# Editing an antibody Fv against an HTH iclR-type domain

The starting design is an antibody Fv modelled on the helices and one short loop of an HTH iclR-type domain-containing protein from Myxococcaceae. Structures and binding outcomes here are predictions, with no measurements behind them.

Target: MLELVEQYRPLIIEALTKATPQGLTVKELCAALGAGEQVLRRCLAALVLAGIIREAARYTPGARGAVPRAYSLTDANREGEP

Starting design: VH: QVQLQESGPGLVKPSETLSLTCTVSGFSVKYNNWHWVRQAPGKGLEWLGVIFQIGQTRYNTPFTSRLTISVDTSKNQFSLKLSSVTAADTAVYYCARDEMGTLEHWGQGTLVTVSS VL: EIVLTQSPDFQSVTPKEKVTITCRASQSVDDDLHWYQQKPDQSPKLLIKHASTLHSGIPSRFSGSGSGTDFTLTINSLEAEDAATYYCQQGFSFPYTFGQGTKLEIK

Computed backbone of the complex, before any changes:
Amino acid sequence: MLELVEQYRPLIIEALTKATPQGLTVKELCAALGAGEQVLRRCLAALVLAGIIREAARYTPGARGAVPRAYSLTDANREGEP
Amino acid sequence: QVQLQESGPGLVKPSETLSLTCTVSGFSVKYNNWHWVRQAPGKGLEWLGVIFQIGQTRYNTPFTSRLTISVDTSKNQFSLKLSSVTAADTAVYYCARDEMGTLEHWGQGTLVTVSS
Amino acid sequence: EIVLTQSPDFQSVTPKEKVTITCRASQSVDDDLHWYQQKPDQSPKLLIKHASTLHSGIPSRFSGSGSGTDFTLTINSLEAEDAATYYCQQGFSFPYTFGQGTKLEIK
């Protein structure tokens, strides 16, 4: 599990960096990374628990139905370093 | 109508660099993930590596020091360079498009022979 | 690295028979196991994705099942055009790997 998360972490971080601040849904991450949904959800859960990323509702103006859950980098990425 | 077409020299001398290009139509090379796979004559399929739309690459373990996959967005192409080739690198080389973790679209393949 | 072992390596079958090909992974790959068909002198063609999802345009006589380490490709009523080599592939962890292949012939 930890080895698997380490394989996907750099891919996830880069994709979310490029999608700041809106973030990406699981489906959007699967497409961007060529990843299966189950393995990606495992890795995302681990990164959420580690405080590296966060999950939140993403509202689209005018949209109907269930509000999708998106992932984004936490504000902790704004540490005092340049 | 997605089409992928491999091109490059069919004969490469030992110790030189094998260089192939995959020309893509129907999709933008910039917004997709692209793979190279090869098959030695009479043998099975061997995954070589991938370049992701985010710019990162992953290479199969035996090739990490010899393989480079890159993208040329102006020509809508991606390419493979495999250095220091030997007869063991003789194979049909396929380019392929990633679709949600599967290899859904394939080129027709191009045979590369490594020989003196 | 995840090793995929297919069984059998080769099978000669009569049309209309049911054919079963297995793929065993050296460790769990969840449902990230995909099946391809390759006819002589042709590129591989995706049949089944994520263990059991039939790819668009593939005849319904093809089906897949399994999860974790044990996977099966089934051809329910074999047709002559199904003579080919079949490969499983995992997309769970890098490097991606293929099984060694199963060659089906019509007898």

Numbering runs sequentially along each chain, without an antibody scheme. Binder residues are marked heavy or light, and unmarked residues are the target's.

Heavy F52, I54, Q56 and R58, all in CDR-H2, gather around target L11, as does light F94. Heavy N33 and Q53 meet target A32, and heavy M100 rests on C30. Heavy G101 and light Y96 hydrogen-bond to the loop backbone at G34. Light F92 covers L4 and V39, while light D30 forms a salt bridge with R42.

Each mutant is made from, and compared with, the template: the best design so far.

## Heavy Q53E

Predicted affinity after heavy Q53E stands far below the template's. This CDR-H2 glutamine lies against A32, and the mutant has no reliable pose. Glutamate is similar in size, so charge is the likely problem: A32 sits near a helix end, where exposed carbonyls would disfavor an acid.

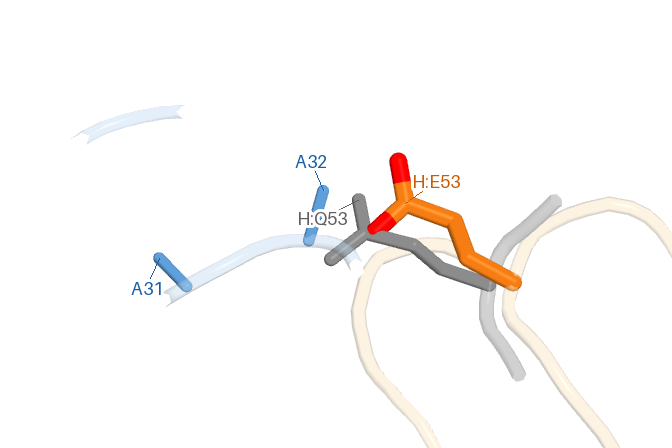
Heavy Q53E overlaid on the template pose near A31 and A32, with the old side chain gray, the new one orange and target residues blue. Throughout, dashed lines are the polar contacts of just the one model drawn; some don't hold up in repeat predictions, and the text doesn't count them.

## Heavy F52S

If heavy F52S is engineered in, the target is expected to find the Fv a much looser partner. The phenylalanine contacts both L11 and L33, and the serine mutant cannot be placed with confidence. A small polar group probably leaves these leucines uncovered.

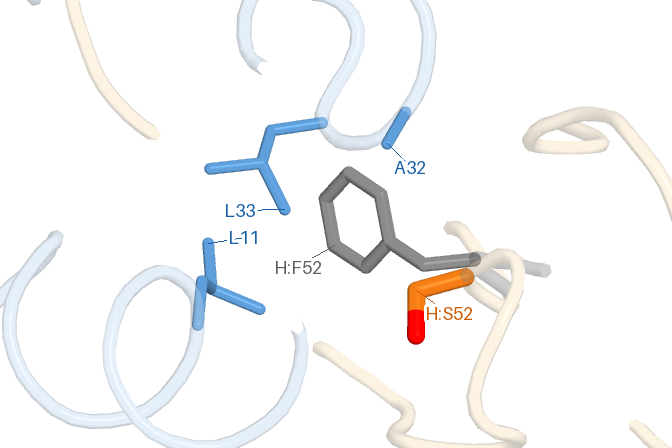
Heavy F52S overlaid on the template pose near L11, A32 and L33.

## Heavy N33H and heavy Q56M

Introducing heavy N33H and Q56M is predicted to lower binding sharply. In CDR-H1, heavy N33 hydrogen-bonds to the A32 backbone. Heavy Q56 bonds to the P10 backbone and leans on P10 and L11. Both bonds are at risk, but the mutant's pose is uncertain and neither edit can be blamed alone.

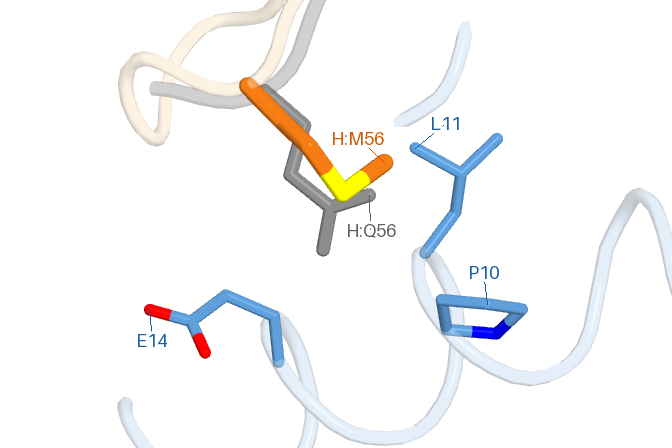
Heavy Q56M overlaid on the template pose near P10, L11 and E14.

## Heavy N33H and heavy M100E

Carrying heavy N33H and M100E, the binder is modelled to attach far less firmly. No dependable pose emerges. Histidine may not reproduce asparagine's bond to A32, and glutamate puts a charge where the CDR-H3 methionine makes a nonpolar contact with C30. Either could matter.

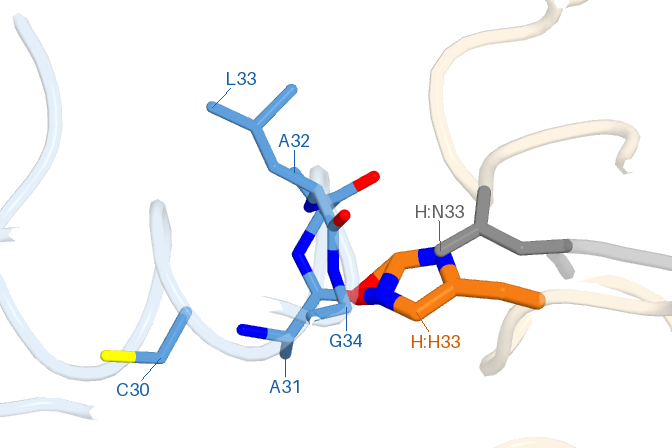
Heavy N33H beside the target stretch from C30 to G34.

## Heavy Q56W

Computed affinity after heavy Q56W falls far short of the template's. A flexible side chain running along P10 and L11 gives way to a broad, rigid indole. The mutant's placement is unresolved, but the ring plausibly fits poorly against this helix face.

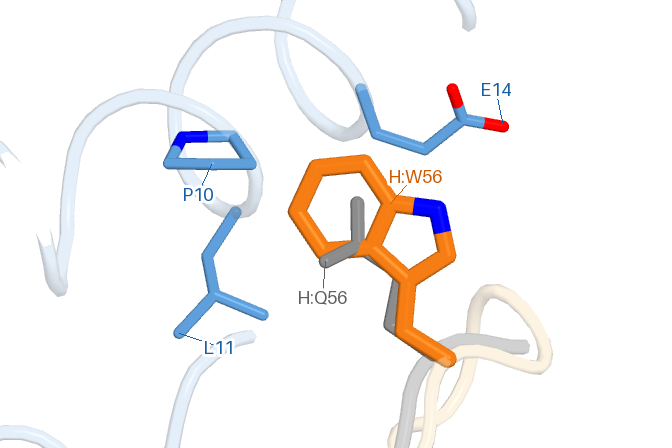
Heavy Q56W overlaid on the template pose near P10, L11 and E14.

## Light F92K

With light F92K built in, the target is predicted to gain a far looser partner. This CDR-L3 phenylalanine sits against L4 and V39, while its backbone bonds to Y8. Lysine yields no trustworthy pose, perhaps because its charge is costly to bury on a nonpolar patch.

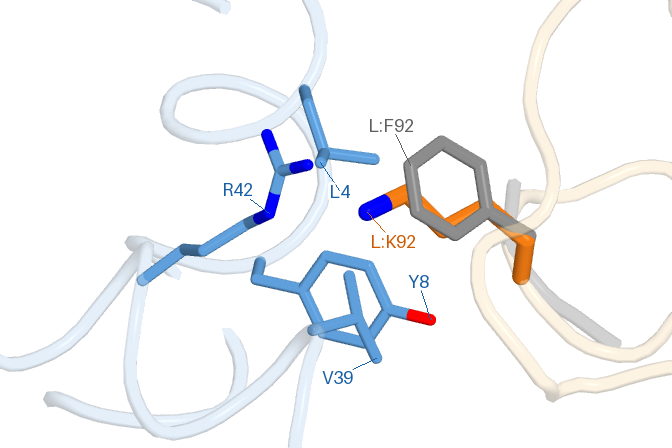
Light F92K overlaid on the template pose near L4, Y8, V39 and R42.

## Light F92E

Introducing light F92E is expected to weaken binding greatly. The ring over L4 and V39 is lost again, and although an acid could in principle pair with nearby R42, no convincing pose forms. The failure of both charges suggests that the site needs hydrophobic cover.

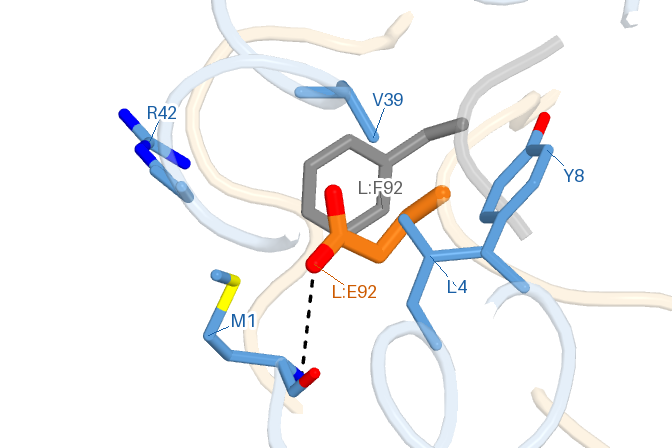
Light F92E among target M1, L4, Y8, V39 and R42.

## Heavy N33H and heavy Q53K

Carrying heavy N33H and Q53K, the Fv is predicted to hold much less firmly. Both original residues contact A32, and their replacements cannot be reliably located. All three mutants with heavy H33 fare badly, which casts suspicion on histidine without isolating it.

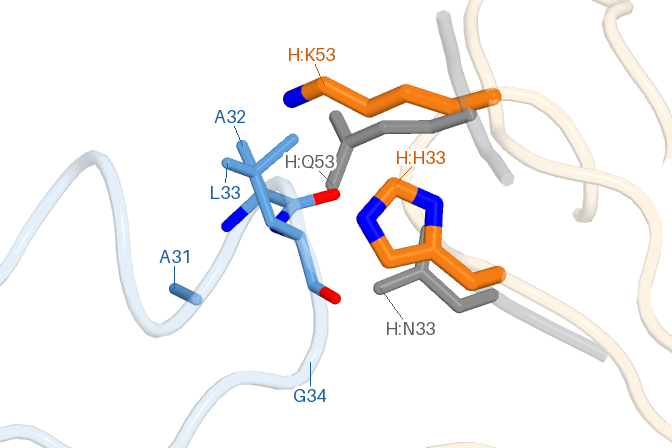
Heavy N33H and Q53K overlaid on the template pose near target A31 to G34.

## Light S93T

Modelled affinity after light S93T stands far below the template's. This CDR-L3 serine only grazes L4, Q7 and Y8, and the mutant has no settled pose, so the contacts do not explain the loss. Threonine's branch might disturb the loop that presents light F92 and light F94.

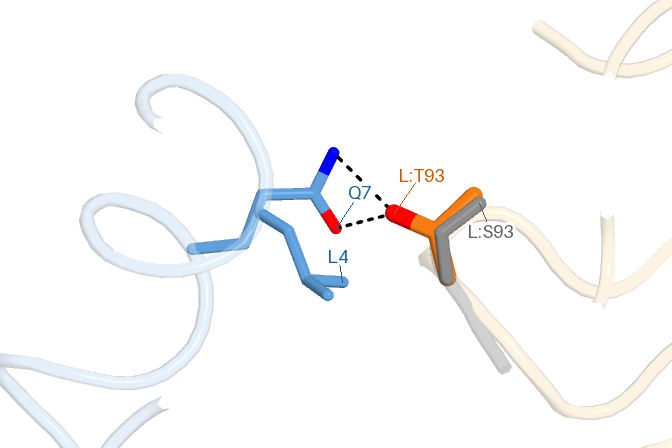
Light S93T beside target L4 and Q7.

## Heavy F52Y and light G91Y

If heavy F52Y and light G91Y are engineered in, the expected result is a much looser partner. One edit adds a hydroxyl to the ring covering L11 and L33. The other puts a large ring where a CDR-L3 glycine just brushes Y8. Buried polarity or crowding could be responsible, but the pose is too uncertain to say.

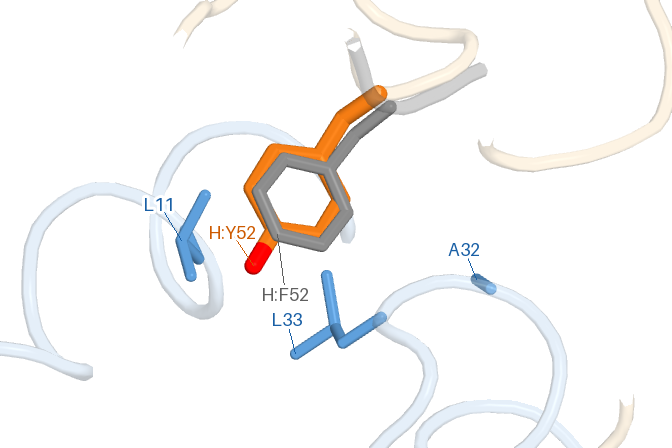
Heavy F52Y overlaid on the template pose near L11, A32 and L33.

## Heavy Q56M and heavy M100R

Introducing heavy Q56M and M100R is predicted to raise binding greatly. Heavy M56 gives up the hydrogen bond to P10, keeps contact with P10 and L11, and extends to E14. Heavy R100 trades methionine's packing against C30 for glancing contacts with K27, C30 and the G34 to G36 loop.

A flexible, nonpolar methionine may follow the helix where tryptophan cannot, while arginine's faint contacts explain little. Neither edit is isolated, so the gain belongs to the pair. It does show that heavy M56 is tolerated, pointing further to histidine in their earlier combination.

Both edits enter the template. In its pose, heavy N33 and heavy Q53 each bond to the A31 backbone, and light D31 bonds to Q38.

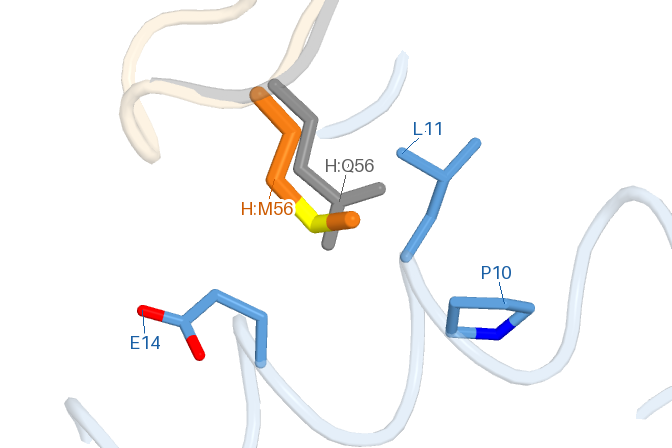
Heavy Q56M beside target P10, L11 and E14.

## Heavy R58Y and light D31M

Carrying heavy R58Y and light D31M, the binder is computed to attach far less firmly than the new template. Heavy R58 bonds to the Q7 backbone and lies along L11, and light D31, in CDR-L1, bonds to Q38. No reliable pose results. Tyrosine may lack arginine's reach, and methionine is a poor hydrogen-bond partner, but their effects cannot be separated.

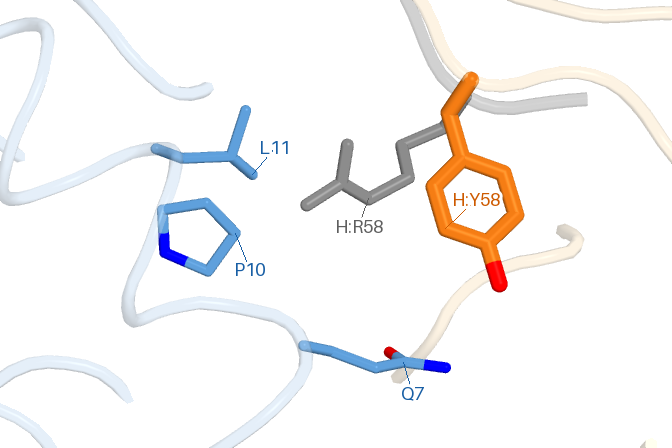
Heavy R58Y beside target Q7, P10 and L11.

## Heavy N33W and heavy I54T

Predicted affinity after heavy N33W and I54T lies far below the template's. Heavy N33 bonds to the A31 and A32 backbone, and heavy I54 nestles among L11, E14, A15 and K18. The mutant's pose is undetermined. Tryptophan may crowd the helix end, or the smaller, more polar threonine may underfill isoleucine's niche.

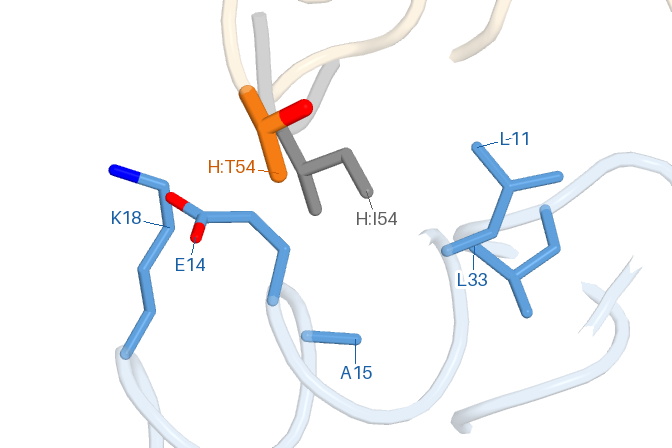
Heavy I54T overlaid on the template pose near L11, E14, A15, K18 and L33.

## Heavy N33I and heavy R100A

If heavy N33I and R100A are built in, the target is expected to find a far looser partner. Isoleucine's side chain cannot bond to A31 or A32, and alanine removes arginine's reach toward the loop. The lost bonds seem the likelier cause, though paired edits and an unreliable pose leave this open.

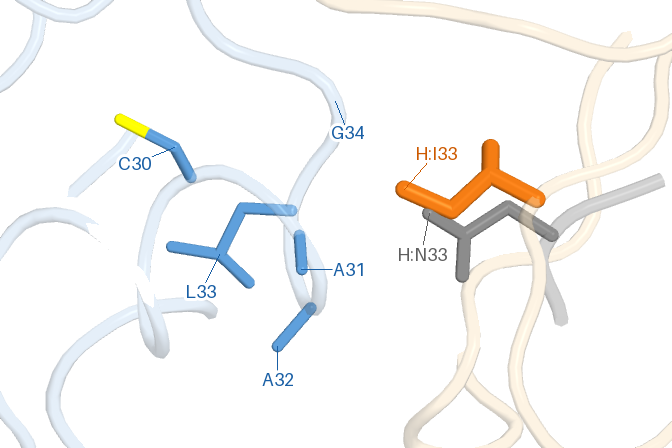
Heavy N33I beside the target stretch from C30 to G34.

## Heavy N33G and heavy D98S

Introducing heavy N33G and D98S is modelled to lower binding steeply. Heavy G33 keeps no stable target contact, and heavy S98, in CDR-H3, only skims G34, as the aspartate does. The bonds from heavy Q53 to A31 and from light Y96 to G34 also disappear.

Heavy R100 gains a backbone bond to G34 and a salt bridge with E37. These apparently cannot offset the loosened hold on the helix end.

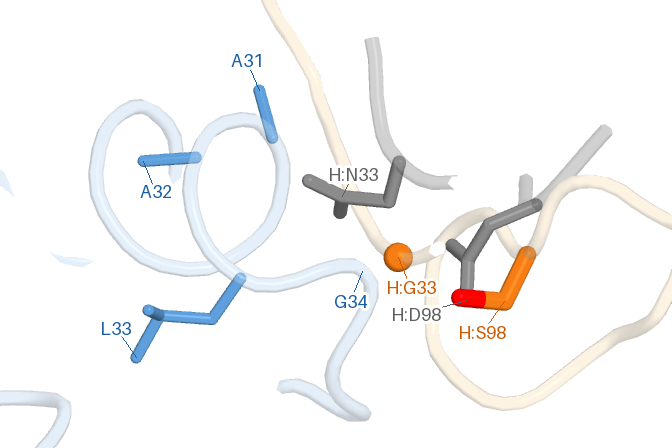
Heavy N33G and D98S beside target A31, A32, L33 and G34.

## Heavy D98N

Carrying heavy D98N, the binder is predicted to attach more firmly. Where aspartate hardly reaches G34, asparagine sits against it and hydrogen-bonds to its backbone. The likely reason is that an amide of nearly the same shape can donate a bond to a carbonyl, which a carboxylate cannot.

Heavy R100 now rests on C30 and forms a salt bridge with E37, perhaps helped by the removal of a nearby negative charge. Light D31 adds packing against Q38, while light Y96 loses its bond to G34. The edit is kept.

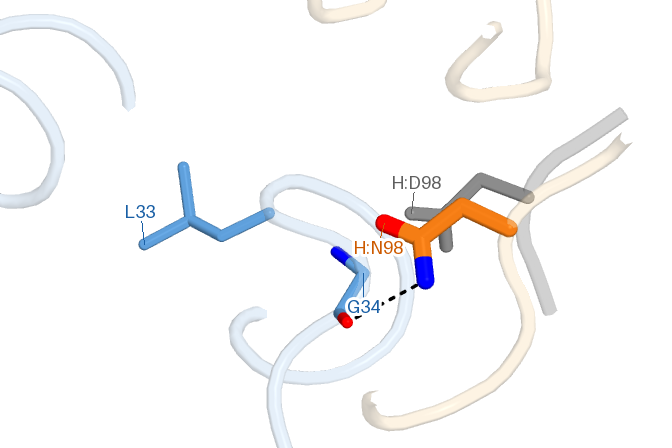
Heavy D98N beside target L33 and G34.

## The design with heavy Q56M, D98N and M100R

The best design carries these three edits. It has a confidently modelled interface and is predicted to bind far better than the start.

Final design: VH: QVQLQESGPGLVKPSETLSLTCTVSGFSVKYNNWHWVRQAPGKGLEWLGVIFQIGMTRYNTPFTSRLTISVDTSKNQFSLKLSSVTAADTAVYYCARNERGTLEHWGQGTLVTVSS VL: EIVLTQSPDFQSVTPKEKVTITCRASQSVDDDLHWYQQKPDQSPKLLIKHASTLHSGIPSRFSGSGSGTDFTLTINSLEAEDAATYYCQQGFSFPYTFGQGTKLEIK

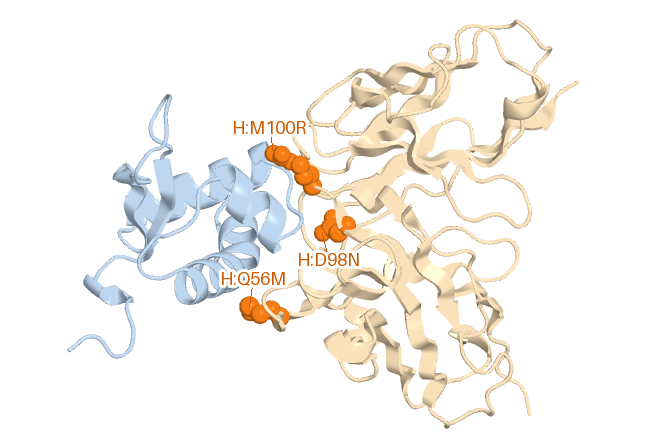
The whole final complex, with the target pale blue, the binder pale orange and side chains that differ from the start as orange spheres.

## What this target wants

The predictions favor hydrophobic cover on two patches. Around L11, that means aromatic rings at heavy F52 and light F94, with nonpolar chains at heavy I54 and heavy M56. Over L4 and V39, it means light F92.

From A31 to G34, they favor neutral amides that bond to the target backbone: heavy N33, Q53 and N98, supported by the backbone of heavy G101. Charges fit where they have partners, as heavy R100 does in E37 and light D30 in R42. Heavy R58 and light D31 add hydrogen bonds to Q7 and Q38, respectively.

The predictions disfavor serine at heavy 52, glutamate at heavy 53, tryptophan at heavy 56, either charge at light 92, and even threonine at light 93. Every replacement of heavy N33 also loses, always alongside another edit, so asparagine remains the best-supported choice there.